# Designing a minibinder for pseudaminic acid cytidylyltransferase

The target is a bacterial pseudaminic acid cytidylyltransferase.

Target sequence: MDAKTIAVIPARGGSKRIPRKNIKPFCGKPMIAYSIEAAIRAGIFDEIIVSTDDEEIADIAKNAGASVPFMRPKELSDDFTATGAVVEHAIKFLQARGDRIKFVCTIYATAPLIDEFYIKLGLEKLRASNAKNAFSCTSMPFPIWRTFKIAKDGRCEMFWRENFAKRSQDLEEAYQDAGQFYWTNLDAPSSDEIFFGRDSIAIVLPRHLVQDIDTPQDWIRAEFLYEAVQKSREKA

Starting binder: SDELLRDMIDVLAQKLRDDDFDSMIKSALLDVLADFIQEADSSDTFAKLRDLLREIQEQSPGDPEIQRQAESVARQLERAEAR

Every structure and binding outcome here comes from computation rather than experiment.

## 1. L4F

The starting binder is the reference, the design to beat. Its L4, in helix 1, only grazes target H208 and S232. Is the interaction likely to be reinforced by L4F?

Prediction: No, it is likely left about as is, and the reference stays. F4 lies against target H208, V229, S232 and R233, while binder M8 gains a backbone hydrogen bond with S232 and binder M24 reaches target P216. The added contacts bring no clear benefit here.

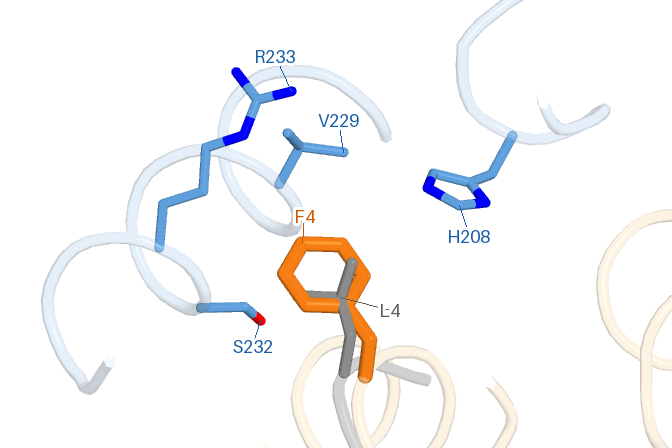
L4F near target H208, V229, S232 and R233, with the old side chain gray, the new one orange and target residues blue. Dashes in these pictures mark polar contacts in a single prediction; the description keeps to bonds found in a majority of the models.

## 2. A28S

Binder A28, in helix 2, nestles against target I220, R221 and F224. Is predicted binding enhanced by A28S?

Prediction: No, it is diminished, and the swap is dropped. The mutant has no reliable modelled placement on the target. Serine is only a little larger than alanine, so the likely cost is burying a hydroxyl on a mostly nonpolar surface.

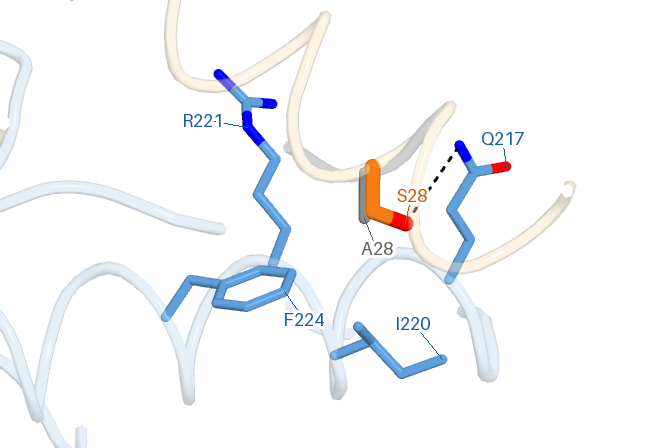
A28S with target Q217, I220, R221 and F224.

## 3. A28Y

A28Y puts an aromatic ring where the same alanine meets target I220, R221 and F224. Should this mutant bind better or worse than the reference?

Prediction: Much worse, so alanine stays. Again, no trustworthy bound arrangement emerges. Tyrosine is probably too bulky for a spot where the helices sit close together. Taken with serine, it suggests a need for something both small and nonpolar.

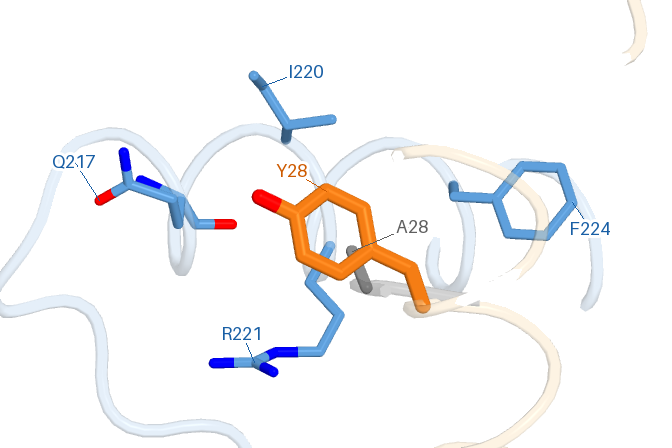
A28Y with target Q217, I220, R221 and F224.

## 4. D19N + A74L

Binder D19 sits in a loop and A74 in helix 4, and neither touches the target consistently. Is the interaction likely to be reinforced by D19N + A74L?

Prediction: Yes, it is likely reinforced, and this mutant becomes the reference. Neither new residue makes steady contact, and binder A28 even loses touch with target F224, so the contacts do not explain the gain. An effect on the binder's own fold is possible, but neither swap can be credited alone.

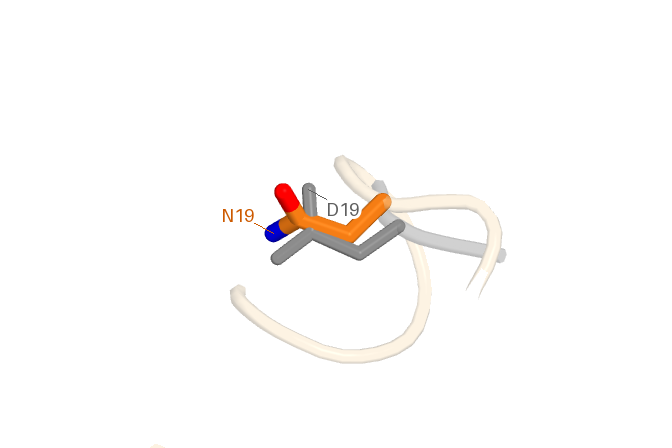
D19N, with no target residue near enough to be drawn.

## 5. E39Q

Binder E39, in helix 2, rests on the target loop at R207 and H208, hydrogen bonding to their backbone and to the H208 side chain. Is predicted binding enhanced by E39Q?

Prediction: No, it is essentially unaltered, and E39 stays. Q39 retains only the hydrogen bond to H208. In this design the negative charge and the backbone bonds appear dispensable, perhaps because a similarly shaped polar side chain still engages the histidine.

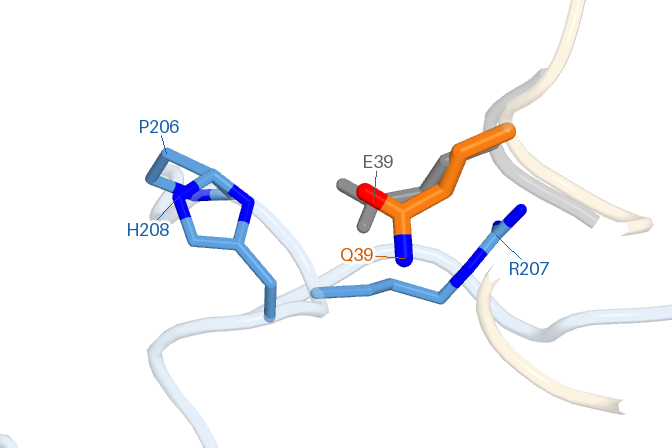
E39Q beside target P206, R207 and H208.

## 6. V32L + E39R

In binder helix 2, V32 lies against target R221 and L225, while E39 hydrogen bonds to the R207–H208 loop. Should V32L + E39R bind better or worse than the reference?

Prediction: Worse; binding is expected to drop, and neither swap is kept. L32 adds contact with target F224, while R39 leans on R207 and H208 without hydrogen bonding. The salt bridge to target R221 passes from binder D31 to D35. Lost hydrogen bonds and a positive charge beside R207 could explain the drop, though the larger L32 may contribute.

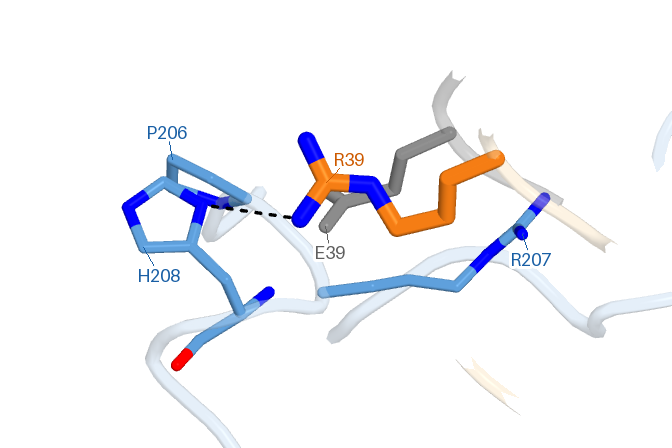
E39R beside target P206, R207 and H208.

## 7. L4F

The reference now carries D19N + A74L, and its L4 still just brushes target H208 and S232. Is the interaction likely to be reinforced by L4F in this setting?

Prediction: Yes, it is likely reinforced, and F4 joins the reference. The ring covers target H208, V229, S232 and R233, plausibly burying surface that leucine cannot reach. It touches the same residues in mutant 1, however, so the contacts do not explain why it helps only here.

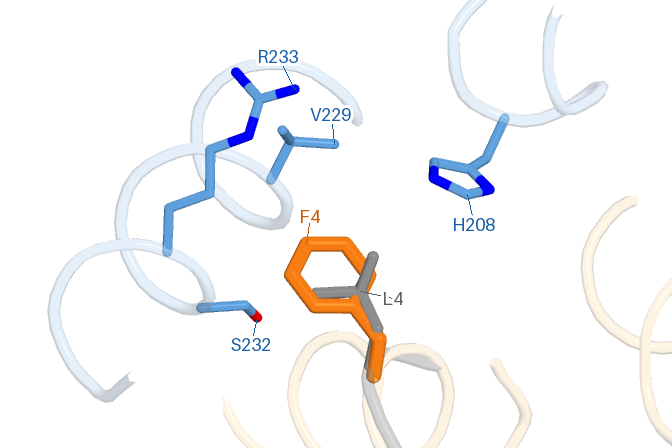
L4F with target H208, V229, S232 and R233.

## 8. K15H

Binder K15, in helix 1, lies along target F224 and E227 and forms a salt bridge with E227. Is predicted binding enhanced by K15H?

Prediction: No, it is greatly diminished, and K15 stays. H15 still touches F224 but loses E227 altogether. Histidine is shorter than lysine and mostly neutral, so it probably lacks both the reach and the charge to pair with the glutamate.

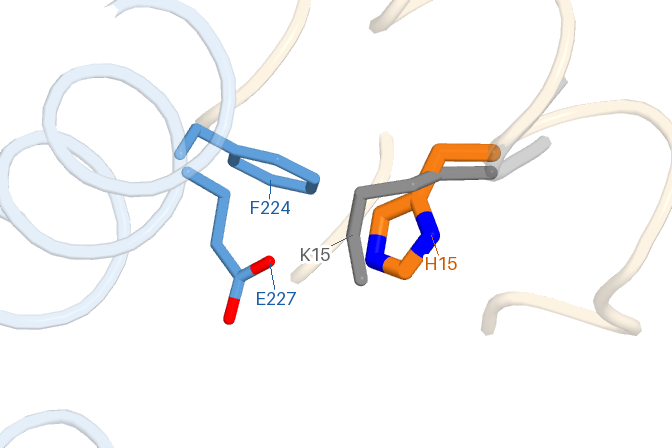
K15H with target F224 and E227.

## 9. F4Y + L12I

In binder helix 1, F4 covers target H208, V229, S232 and R233, and L12 contacts F224 and A228. Should F4Y + L12I bind better or worse than the reference?

Prediction: Much worse, and both swaps are discarded. Y4 only skims H208 and S232, I12 keeps A228 but loses F224, and binder M8 loses its backbone hydrogen bond with S232. New contacts elsewhere do not compensate. The added hydroxyl may displace the ring, and isoleucine's branching may shorten its reach; either could be responsible.

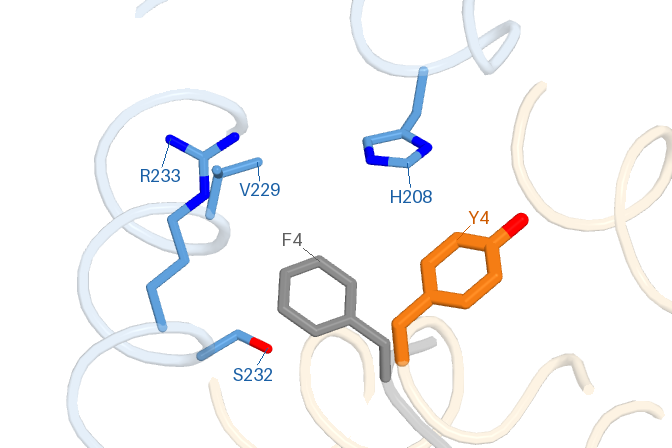
F4Y with target H208, V229, S232 and R233.

## 10. L29I

Binder L29, in helix 2, presses against target F224. Is the interaction likely to be reinforced by L29I?

Prediction: No, it is likely left about as is, and L29 stays. I29 still meets F224, suggesting that either aliphatic shape serves. Contacts along binder helix 1 reshuffle: F4 trades target R233 for A228, D7 gains K231 and K235, and M8 loses H208 and V229.

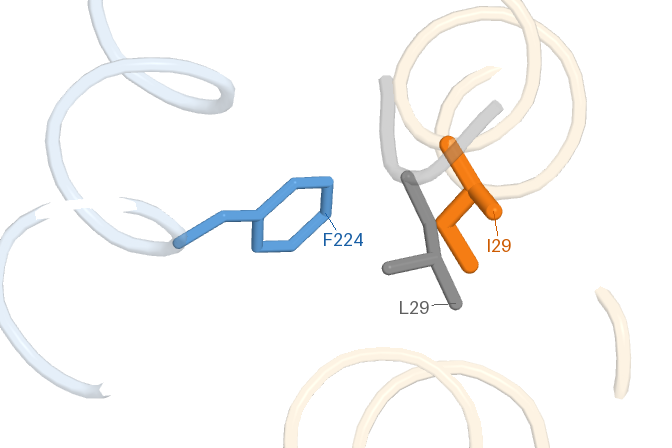
L29I beside target F224.

## 11. F4T + F36W

Binder F4 sits on target H208, V229, S232 and R233, while F36, in helix 2, touches target L225. Is predicted binding enhanced by F4T + F36W?

Prediction: No, it is sharply diminished, and both phenylalanines stay. The modelled complex is too uncertain to give contacts. Threonine may leave the surface around V229 uncovered, and tryptophan may crowd L225, but their effects cannot be separated.

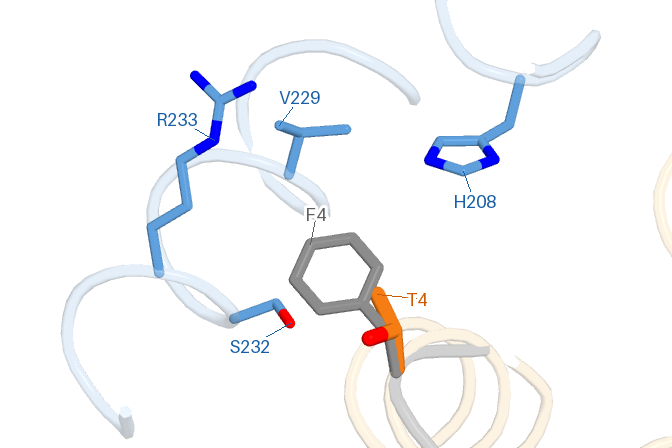
F4T with target H208, V229, S232 and R233.

## 12. F4H + D10N

In binder helix 1, F4 spans target H208, V229, S232 and R233, whereas D10 has only marginal contact with target K235. Should F4H + D10N bind better or worse than the reference?

Prediction: Much worse, so the reference stands. No dependable bound structure results. Histidine keeps a ring but is more polar, which may suit V229 poorly, while N10 removes a negative charge near K235. Neither swap is tested alone, so the cause stays open.

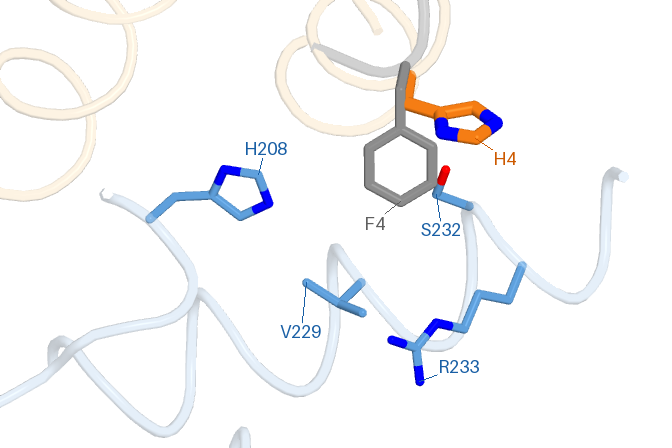
F4H with target H208, V229, S232 and R233.

## 13. D35L

Binder D35, in helix 2, makes no lasting contact with the target. Is the interaction likely to be reinforced by D35L?

Prediction: Yes, it is likely reinforced by a large margin, and this mutant becomes the reference. L35 settles against target R207 and H208, and binder Q38 exchanges its backbone hydrogen bond with R207 for a side-chain one. Binder D31 loses its hydrogen bond to target Q217, and E39 no longer rests against R207.

Leucine probably helps by covering the arginine's hydrocarbon stem and the histidine ring, surfaces that an aspartate buries poorly. It also favors a helix more than aspartate does.

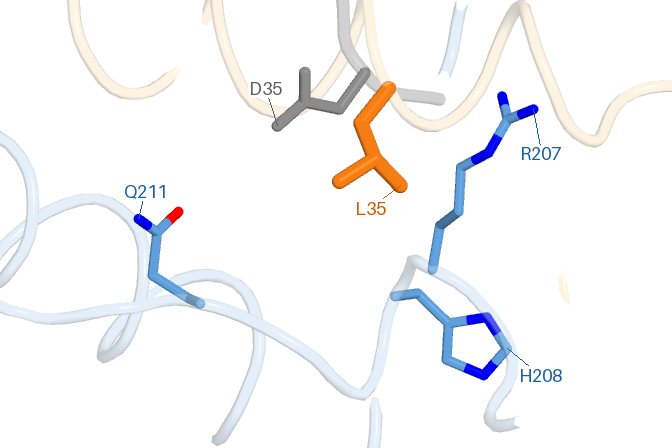
D35L near target R207, H208 and Q211.

## 14. M24D

Binder M24, early in helix 2, touches target I220. Is predicted binding enhanced by M24D?

Prediction: No, it is essentially unaltered, and M24 stays. D24 gives up I220 and makes a backbone hydrogen bond with target Q217, while binder S27 loses its own bond to Q217. Tolerance of a charge suggests that this position lies at the exposed rim of the interface.

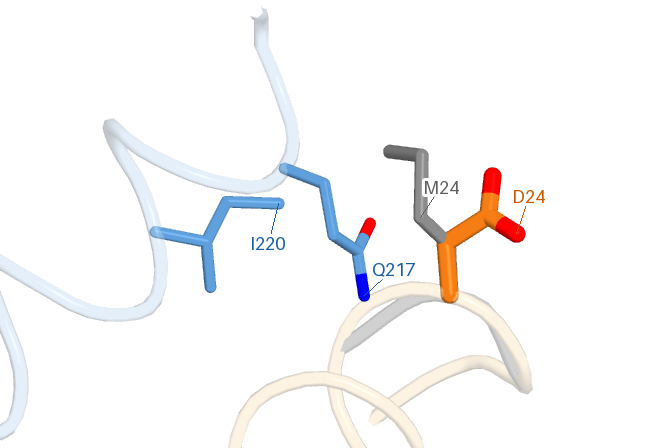
M24D with target Q217 and I220.

## 15. E39W

Binder E39, a helical turn from L35, contacts target H208 and hydrogen bonds to its side chain and to the R207–H208 backbone. Should E39W bind better or worse than the reference?

Prediction: Much worse, and E39 stays. W39 lies on R207 and H208 with no hydrogen bonds, and binder L35 loses both of those partners. Binder D31 regains its bond to target Q217, to little avail. The large ring probably displaces the leucine while giving up the H208 bond that glutamate and glutamine both make.

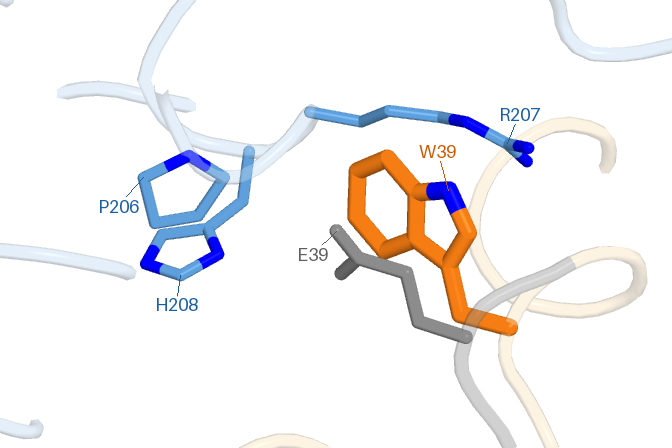
E39W beside target P206, R207 and H208.

## 16. M24I

M24I places a branched nonpolar side chain where binder M24 meets target I220. Is the interaction likely to be reinforced by this swap?

Prediction: No, it is likely left about as is, and the reference stands. Like aspartate, I24 loses I220 and forms a backbone hydrogen bond with target Q217, while binder S27 loses its bond there. Such different side chains behaving alike suggests that the methionine's contact adds little.

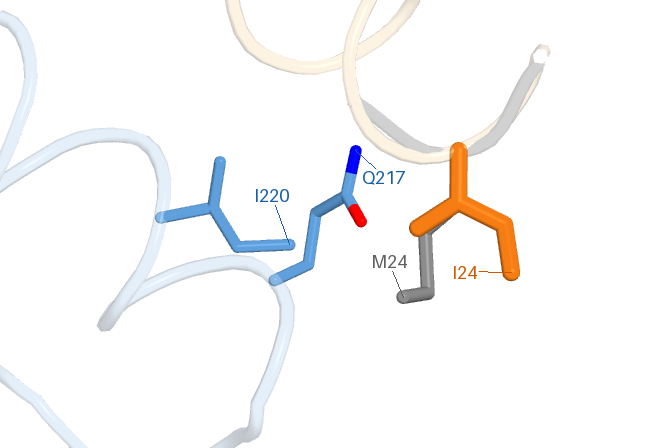
M24I with target Q217 and I220.

## What this target wants

The best design is mutant 13, carrying L4F + D19N + D35L + A74L. It is predicted to bind far better than the start, with a confidently modelled interface.

Final binder: SDEFLRDMIDVLAQKLRDNDFDSMIKSALLDVLALFIQEADSSDTFAKLRDLLREIQEQSPGDPEIQRQAESVLRQLERAEAR

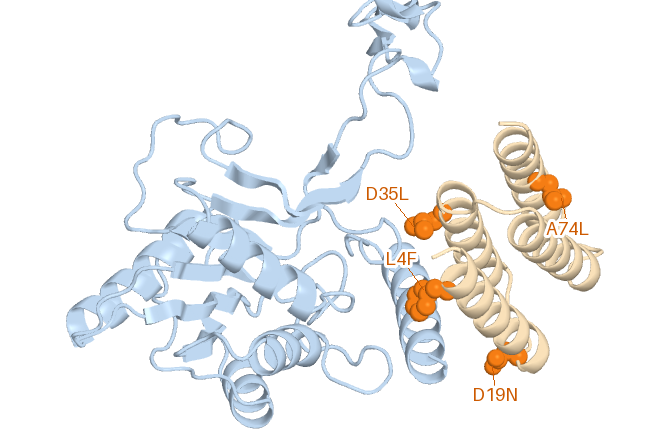
The final complex, with the target pale blue, the binder pale orange and side chains that differ from the start as orange spheres.

The predictions favor nonpolar coverage of the target helix at I220, F224, L225, A228 and V229, supplied by binder M8, V11, L12, F21, I25, A28, L29, V32 and F36. Position 28 appears to need a small nonpolar residue, while 29 accepts leucine or isoleucine. Phenylalanine at 4 extends the coverage toward target S232 and R233, though its benefit depends on the rest of the binder.

At the target's R207–H208 loop, the predictions favor leucine at binder position 35, beside a glutamate or similar hydrogen-bonding residue at 39. They also favor lysine at 15 opposite target E227. Binder D7 and D31 form salt bridges with target K235 and R221, but neither is tested by a swap. Position 24 is permissive, and N19 and L74 help as a pair for reasons the contacts do not reveal.

The swaps to avoid, on these predictions, are serine or tyrosine at 28, histidine at 15 and tryptophan at 39. Arginine at 39 and more polar residues at 4 are also suspect, although each appears only alongside another swap.